# Editing an antibody Fv against a RelE/ParE family toxin

The target is a type II toxin-antitoxin system RelE/ParE family toxin from Sphingobacteriaceae.

Target sequence: MKNYVLIFREKAIVDLEEIEFYYDQISAKITNQFFAELRDSLNIIEHEPYLFQVRYKQIKIAPMQKFPYGIHYKILNDKISILRVLHFKRFYKR

Starting Fv, with VH and VL each numbered sequentially: VH: QVQLVQSGAEVKKPGSSVKVSCKASGGSRFLDKYSWVRQAPGQGLEYLGWIYPLYDETKYNEKFKGRVTITADKSTSTAYMELSSLRSEDTAVYYCARHLGMTDDRYIHFYWGQGTMVTVSS VL: DVVMTQSPLSLPVTLGQPASISCRSSQSLDDSDGDSNLYWFQQRPGQSPRRLIYKGSNRYSGVPDRFSGSGSGTDFTLKISRVEAEDVGVYYCMQAASDLFTFGQGTKLEIK

Structure prediction before any mutation:
Amino acid sequence: MKNYVLIFREKAIVDLEEIEFYYDQISAKITNQFFAELRDSLNIIEHEPYLFQVRYKQIKIAPMQKFPYGIHYKILNDKISILRVLHFKRFYKR
Amino acid sequence: QVQLVQSGAEVKKPGSSVKVSCKASGGSRFLDKYSWVRQAPGQGLEYLGWIYPLYDETKYNEKFKGRVTITADKSTSTAYMELSSLRSEDTAVYYCARHLGMTDDRYIHFYWGQGTMVTVSS
Amino acid sequence: DVVMTQSPLSLPVTLGQPASISCRSSQSLDDSDGDSNLYWFQQRPGQSPRRLIYKGSNRYSGVPDRFSGSGSGTDFTLKISRVEAEDVGVYYCMQAASDLFTFGQGTKLEIK
């Protein structure tokens, strides 16, 4: 089995900090639940990085189950780069 | 801007325990690791261990053989280091430091607290 | 454990002259991308350590350009091109290649 190193890119960290702030305005309990599912989703990606189909520009999206967010990532060599964590309902059209 | 503020200096007797706090402002209470490092008077830096709140994961320097416990309170963005069965050689300044976990970014944000002097004497 | 060895341990330098500090690791610190997981910190008297160099050769924001890092594998060097009075202190290298970081012994830089 190939071991991958999972890496957050800077924009993904900013995305997650914004999500953390957003849910903290509602309830710290909800924020804790979000990050618990994030951890579980990242474990899936780390162990089965090819499970999800390429969606756009070589980027795979792993959907979260209980929260309306997708984890955008790509695989390069021995690294899994987490590029963004974006809300499904926020259309990023021009 | 990330800032780390540690609890105040402590004077302890041998055999007791000390718990030092480190409150962070800025950054993420889930994504960052908190590390603990100590420095005995006139000595170099010695790494104690870390906690990664996202995974509820800890790692300890085996030199301390179970005397160190590192915890974090995600709701208050505060990390704690408890050292038990204190000895005179545990007299040191204890630093917390904060850095991003799981990044290959060229910016590992290694920020240090102001330090907490712990003096162990009878 | 990855052992980090610094030399010299004491470095008296004349103001305005260059200084060079060596750091050697017991195993390679290079990753698959060609970066080195080697960091340099400065500790001025009575202060917390502050960051200087990341990934072997990169200055953190706000670090003067008279500081430079070089090296790869197991051999690394911190250089100060022109030592100033404010550079007095202890310099530490640290490896971040393993789960538990380790420091060199420190190099005390003094103005003679």

All structures and outcomes here are computed predictions, and none has been tested experimentally.

## 1. VH Gly27Asn

Does VH Gly27Asn confer improved recognition of the target?

Result: No, predicted recognition worsens sharply, and the starting design remains the running best. Gly27, in CDR-H1, has no stable target contact, and the Asn design cannot be placed reliably, so contacts do not explain the loss. The loop may need glycine's small size or backbone freedom.

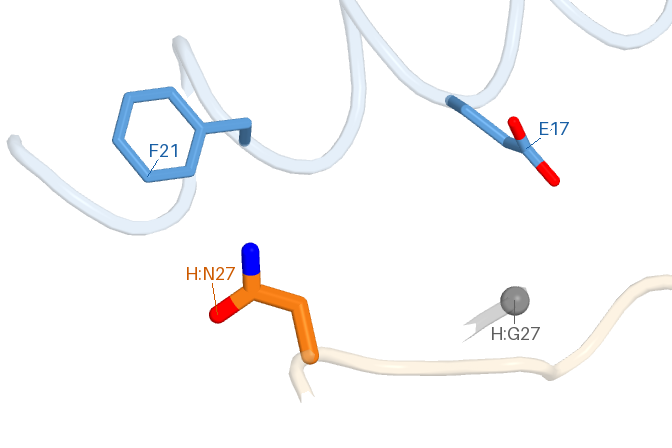
VH Gly27Asn overlaid on the earlier pose near target Glu17 and Phe21, with the old residue gray, the new one orange and target residues blue. In every panel, a dashed line is a polar contact in that particular model; the description keeps to bonds found in a majority of the models.

## 2. VH Asp105Lys

If we introduce VH Asp105Lys, should we expect the binder to improve?

Result: No, expect no meaningful change. Asp105, in CDR-H3, lies near the similarly negative target Glu10. Lysine removes that possible repulsion but finds no lasting partner, and the edit is not kept.

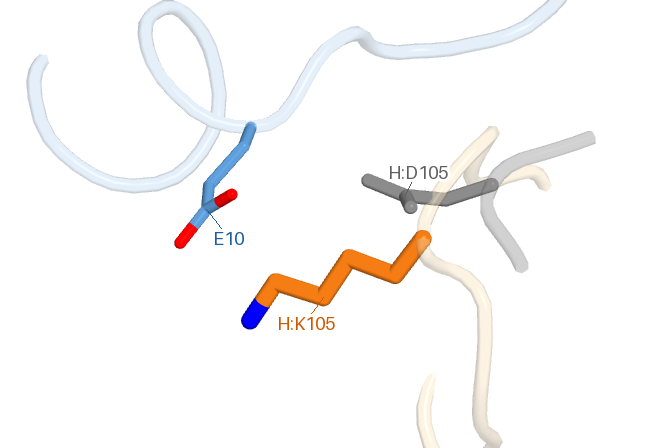
VH Asp105Lys with target Glu10.

## 3. VH Met102Lys

Does the VH Met102Lys design gain or lose affinity for the target?

Result: It gains predicted affinity and becomes the running best. Met102, in CDR-H3, rests against target strand residues Leu6 and Phe8 and forms a backbone-to-backbone hydrogen bond with Phe8. Lysine keeps that bond, which needs no particular side chain, but loses the packing. These contacts leave the gain unexplained.

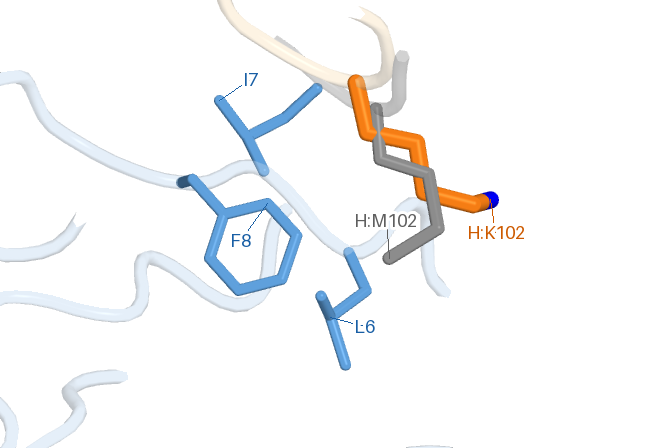
VH Met102Lys with target Leu6, Ile7 and Phe8.

## 4. VH Phe30Val

Does VH Phe30Val affect how the binder binds the target?

Result: It seems to: predicted binding weakens greatly, and Phe30 stays. This CDR-H1 ring lies against target Glu20, Thr31, Asn32 and Phe35, whereas valine reaches only Phe35. A small branched side chain probably cannot cover this helical surface.

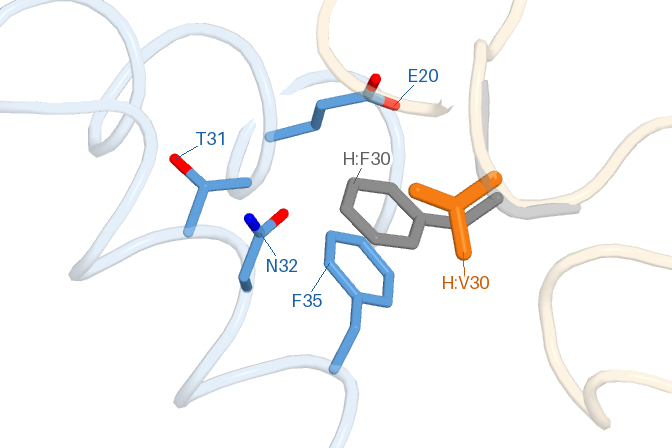
VH Phe30Val with target Glu20, Thr31, Asn32 and Phe35.

## 5. VH Leu54Arg

Would VH Leu54Arg be preferred over the running best for engaging the target?

Result: No, the running best is predicted to bind far better and is retained. Leu54, in CDR-H2, nestles against target Phe8 and Phe35. The arginine design has no dependable pose, but a long, charged side chain plausibly suits this nonpolar patch poorly.

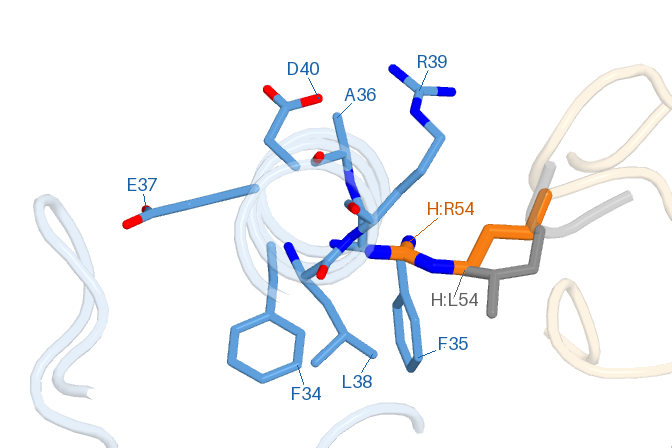
VH Leu54Arg overlaid on the earlier pose, with target residues Phe34 through Asp40.

## 6. VH Asp105Pro

Is binding better after VH Asp105Pro, or not?

Result: Not better; predicted binding is about unchanged, so Asp105 stays. In the running best, it touches target Arg9 and forms a salt bridge with it. Proline gives up both interactions. Elsewhere, VH Lys102 gains contact with target Leu6, while VH Leu100 leaves target Ile13. The Arg9 bridge appears dispensable.

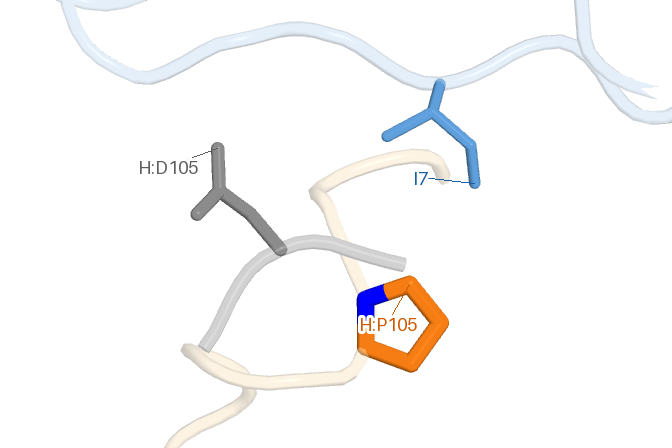
VH Asp105Pro near target Ile7, with the earlier binder overlaid on the new pose.

## 7. VH Ser28Thr

Does VH Ser28Thr improve recognition of the target?

Result: No, predicted recognition worsens, and the edit is dropped. Both side chains hydrogen-bond from CDR-H1 to target Glu20, and threonine adds contact with target Glu17. However, neighboring VH Arg29 loses its backbone hydrogen bond to Glu20, suggesting that the extra methyl group nudges the loop out of position.

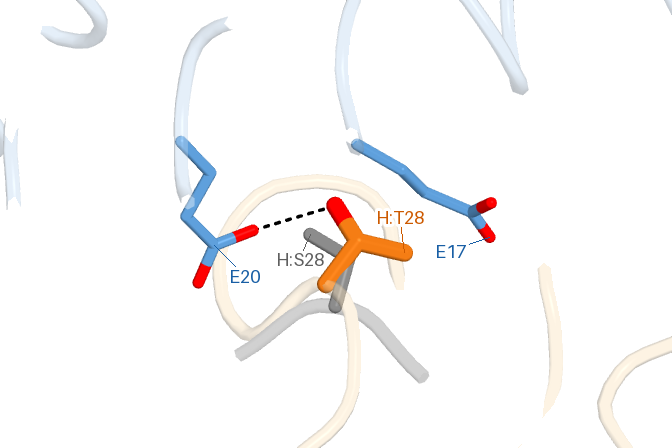
VH Ser28Thr with target Glu17 and Glu20.

## 8. VL Asp33Glu

Should we expect an improvement if we introduce VL Asp33Glu?

Result: No, expect much the same binding. Either acid at this CDR-L1 position lies against target Lys79 and forms a salt bridge with it. The flexible lysine probably accommodates both lengths. Asp33 stays.

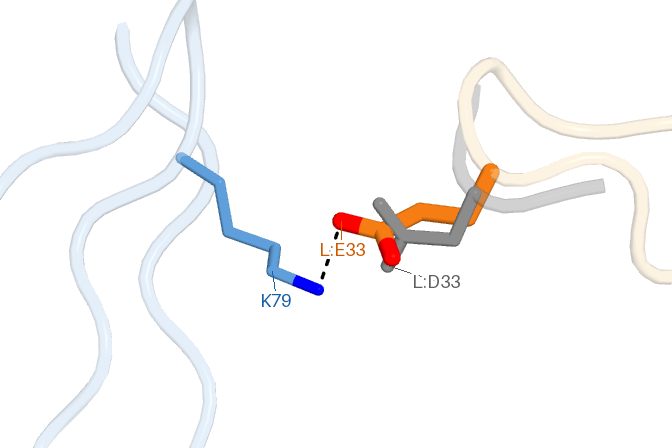
VL Asp33Glu with target Lys79.

## 9. VH Asp32Tyr

Is affinity for the target gained or lost with VH Asp32Tyr?

Result: The design gains greatly in predicted affinity and becomes the running best, retaining VH Lys102. Asp32, in CDR-H1, has no consistent target contact, while tyrosine hydrogen-bonds to target Glu17. Its longer reach and hydroxyl donor likely help, as may removing a negative charge near an acidic helix. The gain comes despite VH Asp104 losing contact with target Ile7.

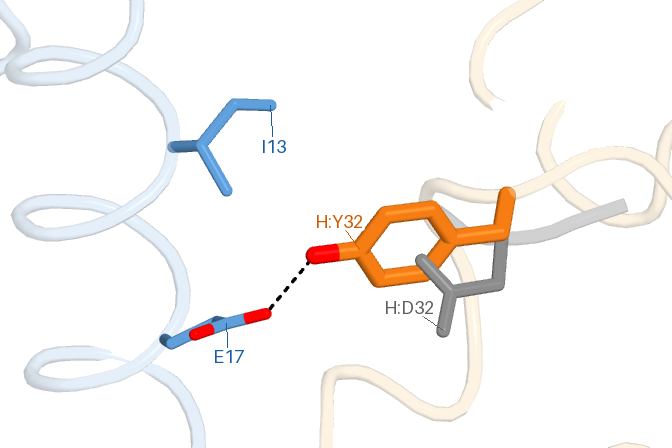
VH Asp32Tyr with target Ile13 and Glu17.

## 10. VH Arg29Lys

Does VH Arg29Lys alter binding to the target?

Result: It doesn't appear to in the predictions, so Arg29 stays. Lysine preserves this CDR-H1 position's salt bridges with target Glu20 and Asp24 and its backbone hydrogen bond to Glu20. Either positive side chain seems adequate, although VH Asp105 loses its bridge to target Arg9.

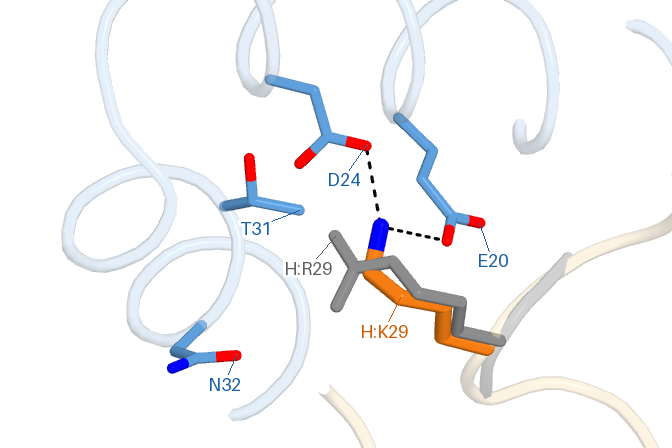
VH Arg29Lys with target Glu20, Asp24, Thr31 and Asn32.

## 11. VH Ser28Tyr

Would the VH Ser28Tyr design be preferred over the running best?

Result: No, the running best has far better predicted binding and is kept. Its Ser28 now sits against target Glu17, with a backbone hydrogen bond to that residue as well as the bond to target Glu20. The tyrosine design cannot be positioned with confidence. Taken with the threonine result, this suggests little room beyond serine.

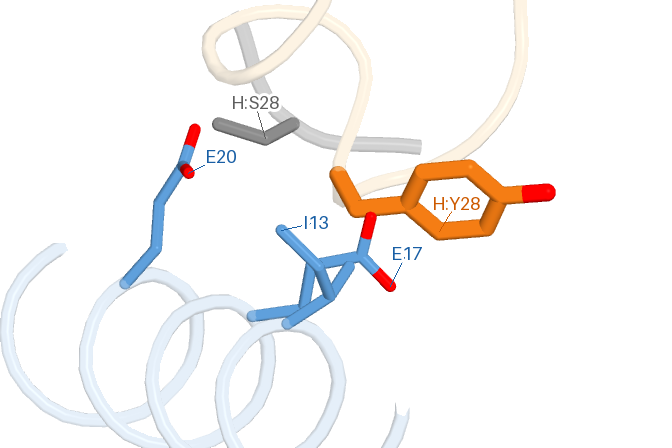
VH Ser28Tyr overlaid on the earlier pose, with target Ile13, Glu17 and Glu20.

## 12. VL Asp99Glu

After VL Asp99Glu, is binding better or not?

Result: Not better; it is predicted to be about the same. Neither acid at this CDR-L3 position makes a persistent target contact, so the added length probably has nothing to act on. The edit is set aside.

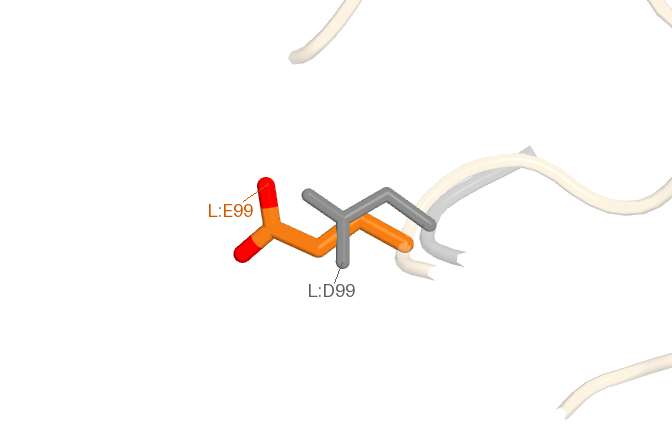
VL Asp99Glu, with no target residue near enough to be drawn.

## 13. VH Tyr107Lys

Does VH Tyr107Lys confer better recognition of the target?

Result: No; predicted recognition is essentially unaffected, and Tyr107 stays. This CDR-H3 tyrosine only grazes target Glu10, and lysine forms no stable contact despite its complementary charge. Changes elsewhere may offset one another: VH Asp104 gains contact with target Ile7 and a salt bridge with target Lys79, while the bridges from VH Asp105 to target Arg9 and VL Asp31 to Lys79 disappear.

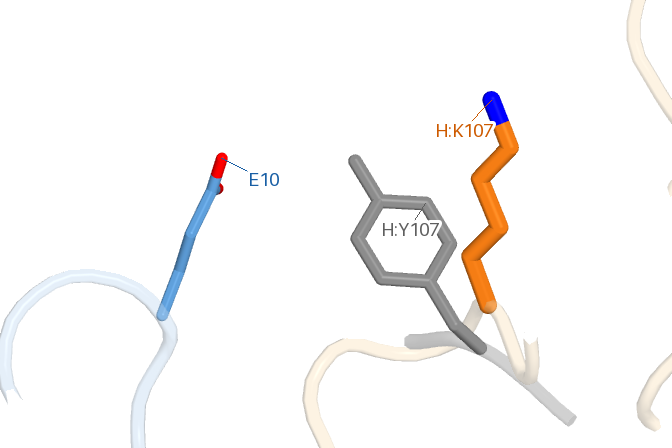
VH Tyr107Lys with target Glu10.

## 14. VH Phe30Tyr

If we introduce VH Phe30Tyr, should we expect a better binder?

Result: No, expect no appreciable change, and Phe30 stays. Tyrosine preserves the ring's contacts with target Glu20, Thr31, Asn32 and Phe35 and adds a hydrogen bond to Asn32, while VH Asp105 loses its bridge to target Arg9. Considered alongside valine, this suggests that the ring's coverage matters most.

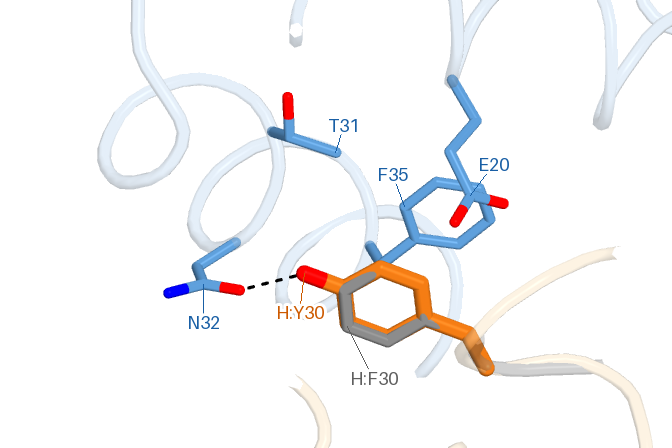
VH Phe30Tyr with target Glu20, Thr31, Asn32 and Phe35.

## 15. VH Leu31Phe

Does the VH Leu31Phe design gain or lose affinity?

Result: It loses predicted affinity and is not kept. Leu31, in CDR-H1, fits against target Ile13, Leu16 and Phe35. Phenylalanine keeps these partners and adds target Glu17, while VH Thr103 and Arg106 gain contact with target Ile7 and Glu10, respectively. However, VL Lys55 now lies near the likewise positive target Lys79. The larger ring may shift the fit unfavorably despite the added contacts.

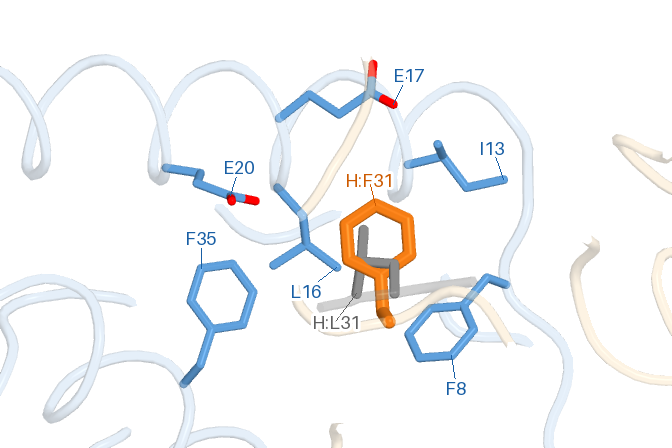
VH Leu31Phe with target Phe8, Ile13, Leu16, Glu17, Glu20 and Phe35.

## 16. VH Leu54Ile

Does VH Leu54Ile affect binding to the target?

Result: It seems to: modelled binding weakens, so Leu54 stays. Leucine touches target Phe8 and Phe35, but isoleucine reaches only Phe35. Salt bridges from VH Asp56 to target Arg39 and VH Asp105 to target Arg9 also vanish, and VL Lys55 approaches target Lys79. Since isoleucine branches closer to the backbone, shape probably matters here alongside nonpolar character.

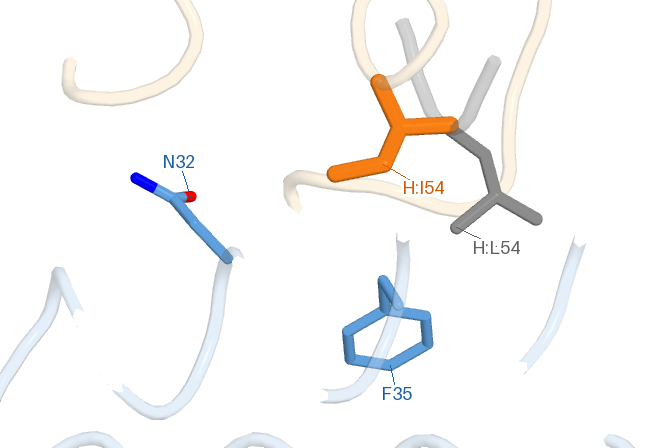
VH Leu54Ile near target Asn32 and Phe35, with the earlier binder overlaid on the new pose.

## 17. VH Tyr32Ser

Would VH Tyr32Ser be favored over the running best for engaging the target?

Result: No, the running best is predicted to bind better, and Tyr32 stays. Serine loses the hydrogen bond to target Glu17 and finds no replacement. VH Leu31 also leaves target Phe35, and the bridges from VH Asp105 to target Arg9 and VL Asp31 to target Lys79 break. Serine is uncharged and has a hydroxyl too, so tyrosine's advantage likely depends on its reach and bulk.

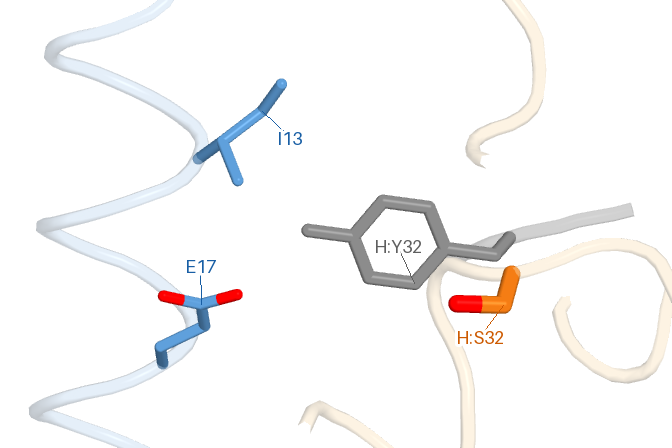
VH Tyr32Ser with target Ile13 and Glu17.

## What this target wants from a binder

The overall best design is VH Met102Lys + VH Asp32Tyr. It is predicted to bind far better than the start, with a confidently modelled interface.

Final sequence: VH: QVQLVQSGAEVKKPGSSVKVSCKASGGSRFLYKYSWVRQAPGQGLEYLGWIYPLYDETKYNEKFKGRVTITADKSTSTAYMELSSLRSEDTAVYYCARHLGKTDDRYIHFYWGQGTMVTVSS VL: DVVMTQSPLSLPVTLGQPASISCRSSQSLDDSDGDSNLYWFQQRPGQSPRRLIYKGSNRYSGVPDRFSGSGSGTDFTLKISRVEAEDVGVYYCMQAASDLFTFGQGTKLEIK

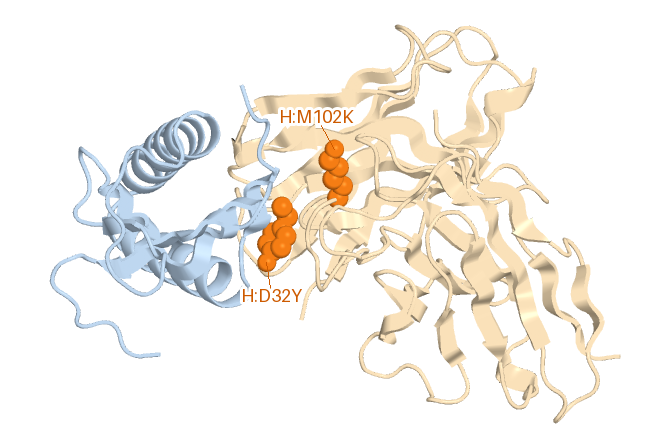
The whole final complex, with the target pale blue, the binder pale orange and the VH Met102Lys + VH Asp32Tyr side chains as orange spheres.

The predictions favor an interface led by CDR-H1. Facing target Glu17, Glu20 and Asp24, they prefer a small serine at VH 28, arginine or lysine at VH 29, and the long hydrogen-bond donor tyrosine at VH 32. Around target Phe35, they favor an aromatic ring at VH 30 and leucines at VH 31 and VH 54. Glycine at VH 27 and lysine at VH 102 are also preferred, though contacts explain neither choice.

Other contacts surround this core. VH Tyr55 and Asp56 meet target Arg39, VH Leu100 touches target Ile13, and VL Asp31, Ser32 and Asp33 engage the target's Asp78 and Lys79 patch. Of these, only VL 33 is tested, and either acid serves. The edits at VH 105, VH 107 and VL 99 make little predicted difference.

The predictions argue against enlarging VH 27, 28 or 31, shrinking VH 30 or 32, and introducing positive charge or different branching at VH 54. They appear to reward side chains that fit this core closely more than they reward extra contacts.